The target is lactose-binding lectin l-2-like isoform X1 from Ruditapes philippinarum, possibly just one domain of it.

Target sequence: MSPTRFTIIFMLFWNIGAAVSLYKAEDLLKTAVNILNHLIANKHCSSSHHVCPDSWIRFHESCYLFPNKTYMFDDAEHVCIQYGSRLVHIESDFENTFLKNHMKSLKNANYWTGLTASSDRKSWIWHNTNTEAMFLDWSGHSPNNYHGDQECVFMEDAYDFQWNDFSCATKFKPVCEKNWTRLGL

Starting minibinder: GRRRRRRAEREKRRFVREVERFLARQEARGGDPELVSSVRFLLSAARAVPADSPEYRGLRAIVRAAMALA

Backbone model:
């Protein structure tokens, strides 16, 4: 390989690595700014009502509830709807890490997300919004039943709450999420 | 260089201990759970970036601002 080609390959490799590193750090900072803004807004809102109800845990613009009972996917979604919410949509590594850290403090359990296979089974979509998931945290062997028998996605305790696809008829605990901005604040 | 990086890492470790003491005080006095959870996450984010990076300096400032809301 000529010195010129080696230099070009080296420079491209450096730029790709630096871009990826900068992108991740920039995402962390953006998330941190958003968290601070919500804390400030929450402090200035002198309402006697919390932005998140009692027993709900706040992260960013969302409140999360961890019901203690297990349900099949559709029933889990219905439970979250009864709380004015939906099964969790995990849209970033920071949100994913927050949820995992909280789950580690709870009893051993697996948790339903709102992620399901698209009707053509070519992509993974957030059930309520029908938007394609751009962030994914599959365990090392997942997804392994893309063809429909395992159309629903859960966070698996045995694999550090990484994601796995499974039968929607299985009973797992829901994680409910609602956006506090839906309350008109 | 190396001396500047080592100083940055020492200062980051000091900052981490400062935040951990803050969290302990808040938990002991029954502080706002949302604030506590948020500061814990923000600290985790600050730990994840190099101490000599501009992103770390930004994250440190954000953590301090969040603690000041207590």

All structures and binding effects here are model predictions, and none is an experimental finding.

Trial 1 makes the substitutions A24E in the binder's first helix and A45L in its second. Neither alanine has an identifiable partner, because the starting design has no reliable placement on the target. Predicted binding is essentially unchanged. The variant is no easier to place, so the new side chains have no contacts to interpret, and the starting sequence remains the working design.

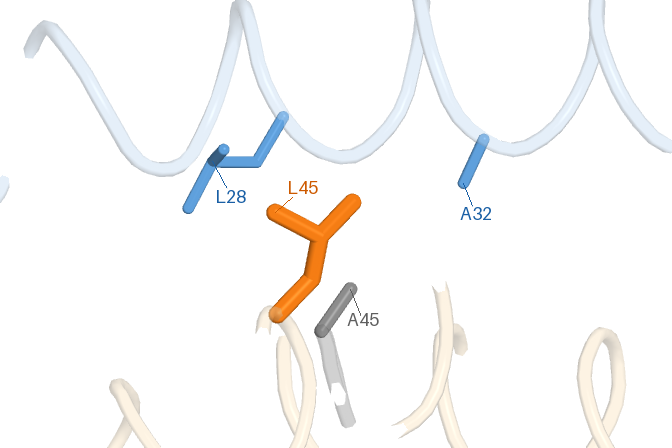
A45L near target L28 and A32, with the old side chain in gray, the new one in orange and target residues in blue. Dashes in these pictures mark polar contacts in a single prediction; some don't hold up in repeat predictions, and the text doesn't count them.

Trial 2 tries S38D in the second helix, where the serine has no established contact. The variant ranks worse and is dropped. It adds a negative charge, but with the binding position still uncertain, no particular interaction explains the decline.

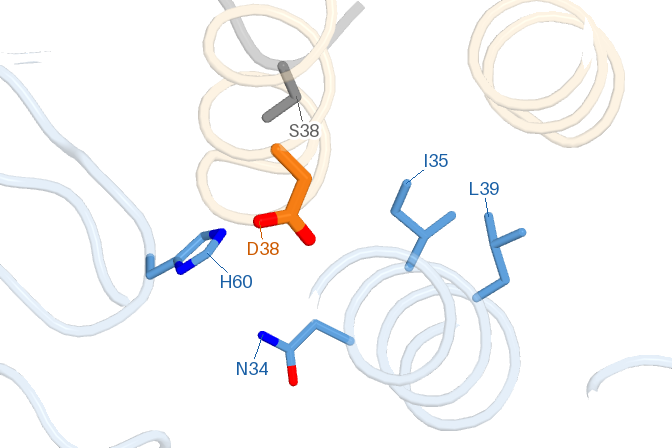
S38D with target N34, I35, L39 and H60.

Trial 3 combines A45G in the second helix with E55S in the third, neither original residue having a known partner. The pair is predicted to impair binding and is not kept. The placement remains unresolved. Glycine and serine generally favor helices less than the residues they replace, which may contribute.

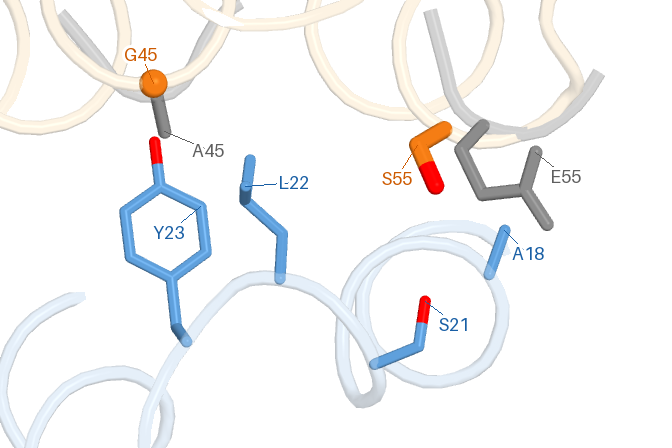
E55S and A45G near target A18, S21, L22 and Y23, with the old binder laid onto the new pose.

Trial 4 changes neighbors in the second helix, F41Y and L42N, again with no dependable contacts beforehand. Predicted binding is reduced, and the starting design stays. Both substitutions make a hydrophobic stretch more polar, but the model still cannot settle on a site, so the cause is unclear.

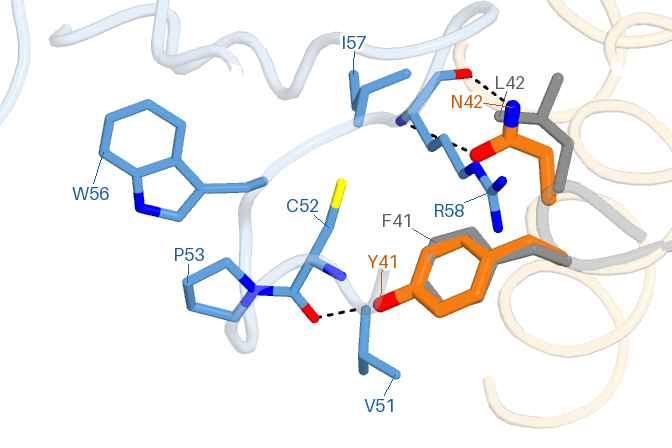
F41Y and L42N near target V51, C52, P53, W56, I57 and R58, with the old binder laid onto the new pose.

Trial 5 introduces S37F and A45K, replacing small residues in the second helix that have no defined partners. Predicted binding is greatly improved, and this becomes the working design. The binder now has a well-defined position. Its F37 nestles against target F59, F94, T97 and F98, a largely aromatic patch where a strand meets a helix. Its K45 lies against target L28 and forms a salt bridge with target D93. The ring plausibly anchors the helix by burying nonpolar surface while the lysine secures a point two turns away, though this trial cannot divide the credit.

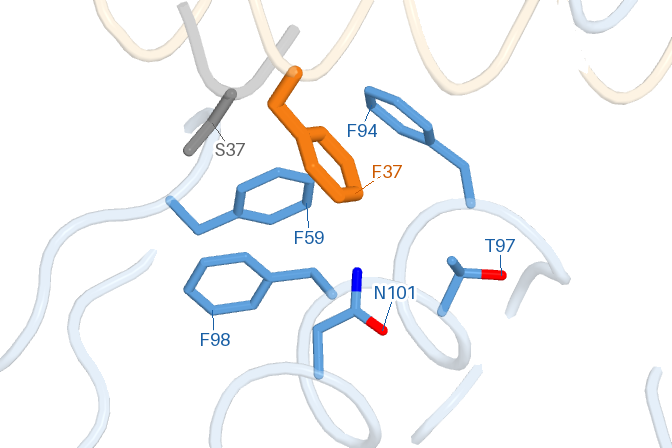
S37F with target F59, F94, T97, F98 and N101.

Trial 6 tests F37K, replacing the ring that sits against target F59, F94, T97 and F98. The variant ranks far worse, so F37 stays. The defined placement disappears even though K45 is still present. A flexible, charged side chain is probably a poor substitute for a flat hydrophobic ring among the target's phenylalanines.

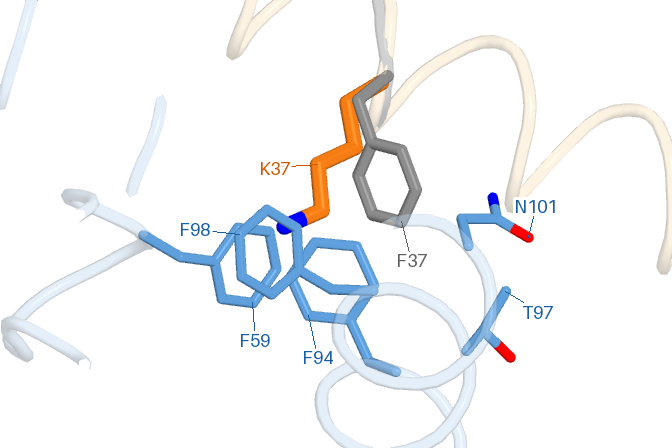
F37K with target F59, F94, T97, F98 and N101, the variant laid onto the earlier design's pose.

Trial 7 pairs E34F in the second helix with L59F in the third. Binder E34 hydrogen-bonds to target H38 and N42, while binder L59 rests against target L28 and L29. Together the substitutions are expected to hurt, and both are discarded. The ring at 34 contacts target L39, F59, H60 and F94 but cannot make the glutamate's hydrogen bonds. The ring at 59 extends to target A32 as well, while binder K45 loses touch with target L28. The added nonpolar contact apparently does not repay these losses.

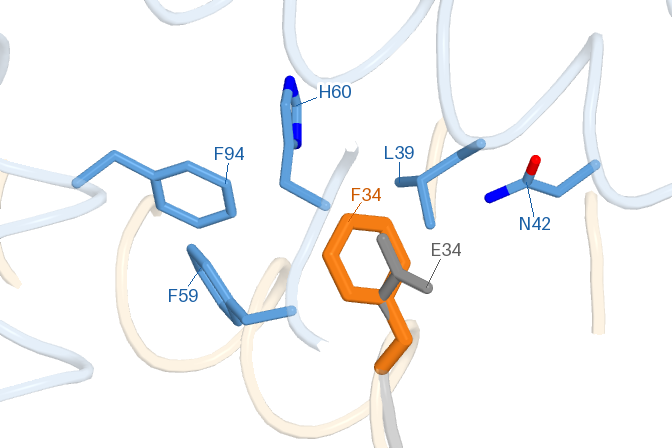
E34F with target L39, N42, F59, H60 and F94, the old binder laid onto the new pose.

Trial 8 makes F41Y alone. Binder F41 lies against target I35, D93, F94 and T97. Predicted binding is improved, and Y41 joins the working design. The tyrosine keeps those contacts and adds a hydrogen bond to target D93. The likely advantage is that the ring still covers the nonpolar surface while its hydroxyl gives the nearby carboxylate a partner. The same substitution appeared in trial 4, but alongside L42N and in a binder with no settled position.

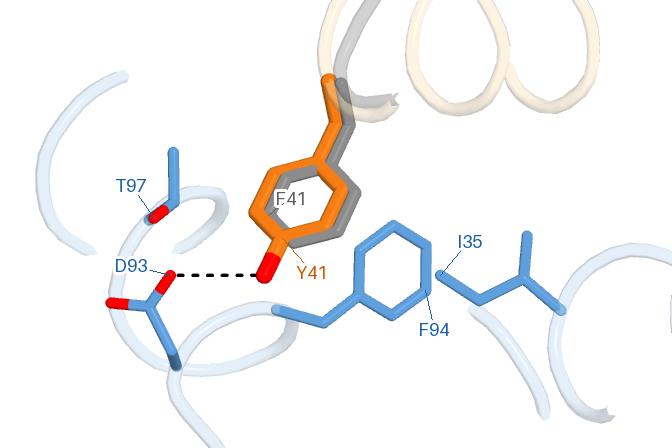
F41Y with target I35, D93, F94 and T97.

Trial 9 tries E34H with L59F. Binder E34 hydrogen-bonds to target H38 and N42 and to the backbone of H60, and binder L59 contacts target L28 and L29. The pair is predicted to impair binding severely and is set aside. The histidine only grazes target H38, L39, F59 and H60, reproducing none of the hydrogen bonds. The phenylalanine at 59 meets target L28 and A32 but not L29, and binder K45 again loses its contact with target L28. Either the missing polar network or the bulkier ring could be responsible.

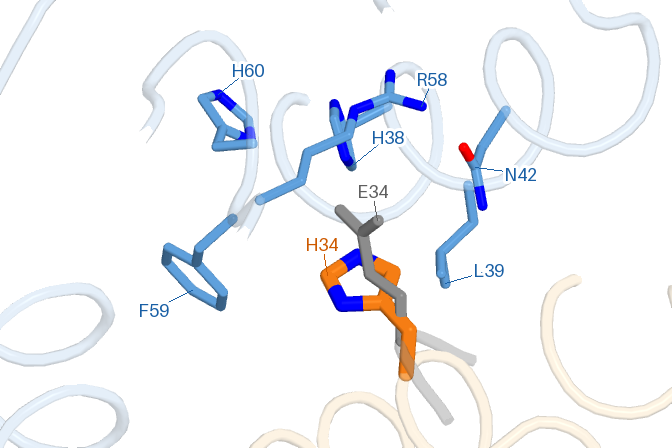
E34H with target H38, L39, N42, R58, F59 and H60.

Trial 10 makes Q26E in the first helix, where the glutamine has no consistent contact with the target. The variant ranks about the same and is not adopted. The glutamate finds no lasting partner either, so the added charge probably lies too far from the interface to matter.

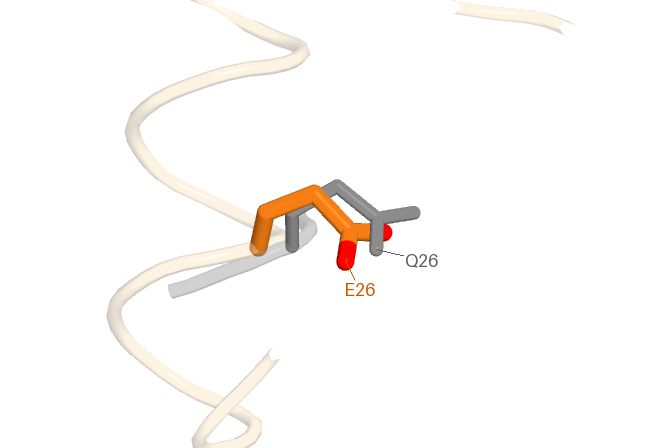
Q26E, with no target residue close enough to be drawn.

Trial 11 places G58M in the third helix, at a glycine that just brushes target L29. Predicted binding is effectively unchanged, and G58 stays. The methionine does settle against target L29, but binder I62 loses its contact with target V33. The gain and loss may cancel, or both may be minor.

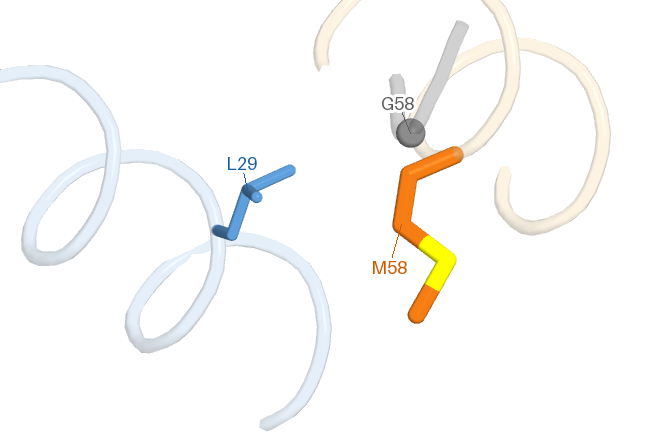
G58M beside target L29.

Trial 12 combines E34A and E55D. Binder E34 holds its hydrogen bonds to target H38, N42 and the H60 backbone, and binder E55 sits against target A25. This variant ranks worse and is not carried forward. The alanine makes only glancing contact with target L39, the aspartate still meets target A25, and binder I62 parts from target V33. The lost hydrogen bonds are the likeliest cost, although the substitutions are not separated here.

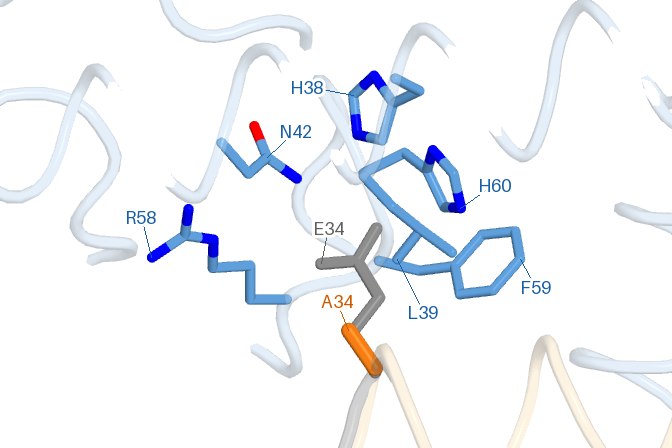
E34A with target H38, L39, N42, R58, F59 and H60.

Trial 13 tests G58A at the binder glycine that skims target L29. It is expected neither to help nor to hurt appreciably, so the working design stands. Like methionine, alanine makes firmer contact with target L29 while the contact between binder I62 and target V33 drops out. With a short and a long side chain behaving alike, filling this space seems to offer little.

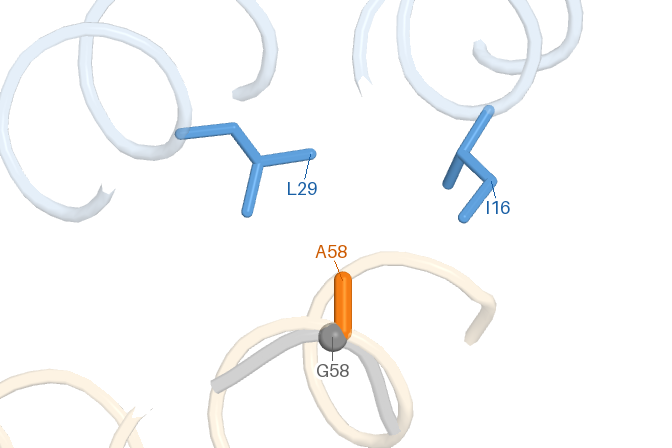
G58A with target I16 and L29.

Trial 14 pairs V49T, in the loop before the third helix, with E55D. Binder V49 lightly touches target L28, and binder E55 contacts target A25. Predicted binding stays about level, and neither substitution is kept. Both new residues keep their predecessors' contacts, fitting their similar shape or chemistry. Binder I62 again leaves target V33, suggesting that this contact is marginal. Because E55D is tolerated here, E34A becomes the stronger suspect in trial 12.

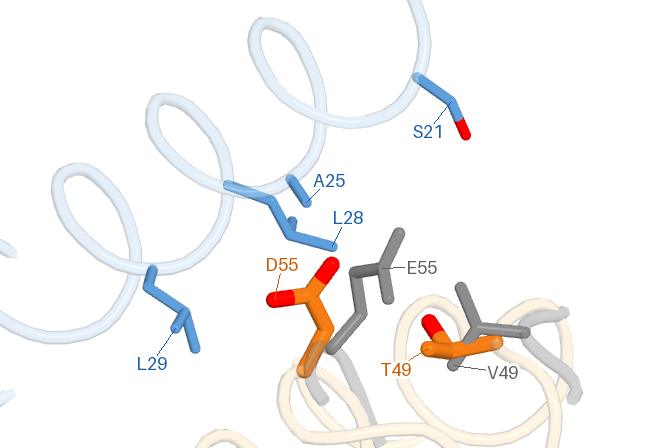
E55D and V49T with target S21, A25, L28 and L29.

Trial 15 makes F37S, returning the starting residue to the position that contacts target F59, F94, T97 and F98. Predicted binding is sharply reduced, and F37 is retained. Even with Y41 and K45 present, the binder can no longer be placed reliably. Serine is presumably too small and polar to cover the aromatic patch. Together with F37K, this points to the ring as an anchor for the whole interface.

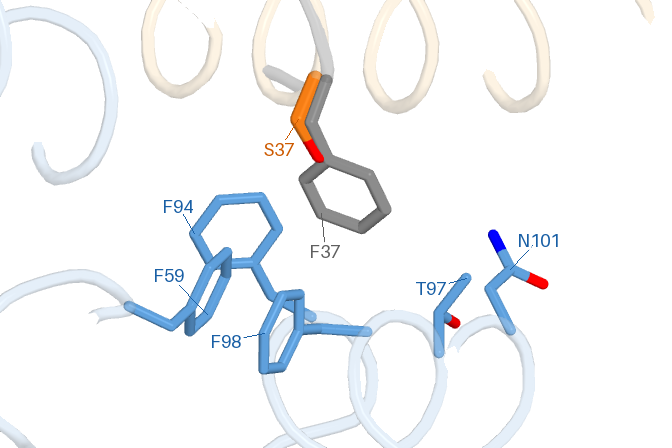
F37S with target F59, F94, T97, F98 and N101, the variant laid onto the earlier design's pose.

Trial 16 introduces E34K and Y41Q. Binder E34 hydrogen-bonds to target H38, N42 and the H60 backbone. Binder Y41 lies against target I35, D93, F94 and T97 and hydrogen-bonds to D93. The combination ranks far worse and is dropped. No dependable binding position remains, so F37 apparently needs support from its neighbors. Lysine reverses the charge near target R58 and glutamine removes an aromatic face, and either could be damaging.

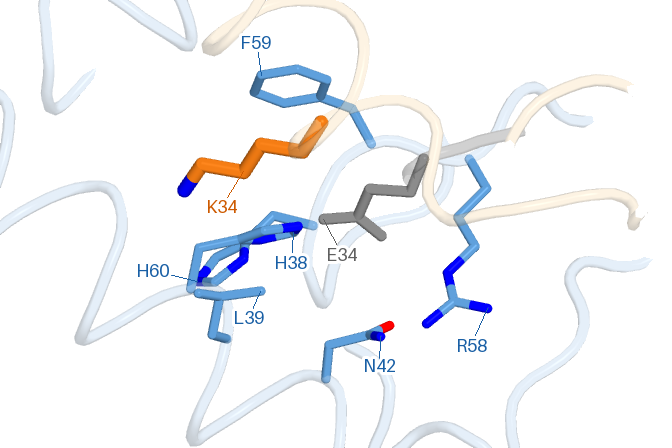
E34K with target H38, L39, N42, R58, F59 and H60.

Trial 17 combines S38D and E55L. Binder S38 contacts target L39, and binder E55 contacts target A25. The pair is predicted to improve binding, and both enter the working design. The aspartate fits against target I35, L39, H60 and F94 and hydrogen-bonds to H60, while binder E34 gains close contact with target H38. The leucine spreads across target A25, L28 and L29, a nonpolar helix face that should suit it better than an acid. Either or both may supply the gain. S38D ranked worse in trial 2, but that binder had no settled position from which to reach the histidine.

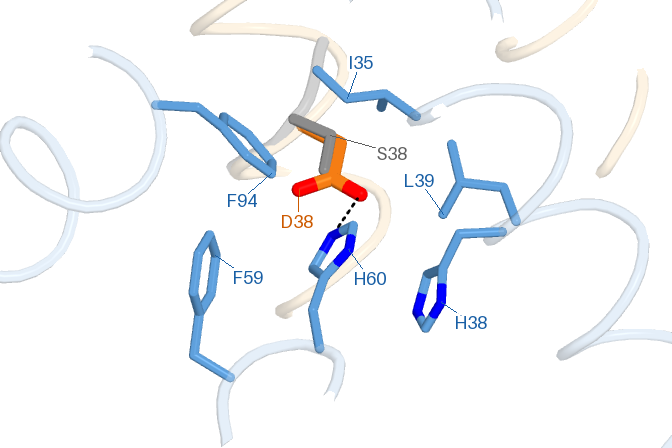
S38D with target I35, H38, L39, F59, H60 and F94.

Trial 18 tries F37W with L69H, near the end of the third helix. Binder F37 sits against target F59, F94, T97 and F98. Binder L69 contacts target L39, I40 and K43, with a backbone hydrogen bond to K43. These substitutions are expected to hurt badly, and neither is kept. Tryptophan reaches the same partners as phenylalanine, but histidine retains only the I40 contact and the backbone bond. Binder E34 also loses its close fit with target H38, as does binder Y41 with target D93. The larger ring may nudge the second helix, or the histidine may cover the nonpolar surface poorly, and the trial cannot distinguish these.

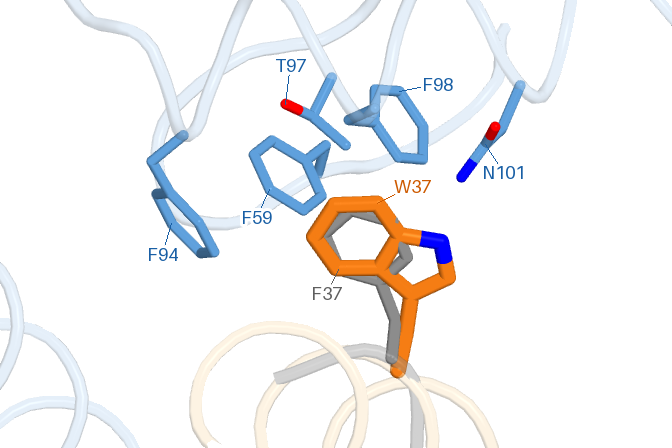
F37W with target F59, F94, T97, F98 and N101.

The best design overall comes from trial 17 and carries S37F, S38D, F41Y, A45K and E55L. It ranks far better than the start, and its interface is predicted with confidence.

Final minibinder: GRRRRRRAEREKRRFVREVERFLARQEARGGDPELVFDVRYLLSKARAVPADSPLYRGLRAIVRAAMALA

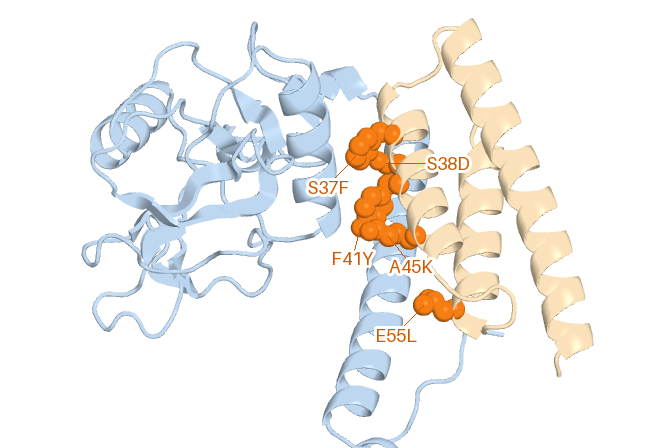
The final complex, with the target in pale blue, the binder in pale orange and side chains that differ from the start as orange spheres.

Against this target, the predictions favor a second helix with aromatic residues at its center and matched polar groups around them. The clearest preferences, each tested alone, are phenylalanine at binder position 37 against target F59, F94, T97 and F98, and tyrosine at 41, which adds a hydrogen bond to target D93. Glutamate suits position 34, where in the final model it hydrogen-bonds to target H38, N42 and the H60 backbone and forms a salt bridge with target R58. The favored design also has aspartate at 38 for target H60 and lysine at 45 for target D93, though each arrived with another substitution.

The rest of the modelled interface is mostly aliphatic. Binder L35, L42, L55, L59, I62, A65 and L69 cover the nonpolar face of the target helix running from A25 to K43. The predictions argue against lysine or serine at binder position 37. They also disfavor every variant that replaces E34 or includes L59F, Y41Q, F37W or L69H, though these were tested only in pairs. Extra contact alone is not enough, as binder position 58 shows: the predictions favor additions that keep the aromatic anchor and its neighboring hydrogen bonds intact.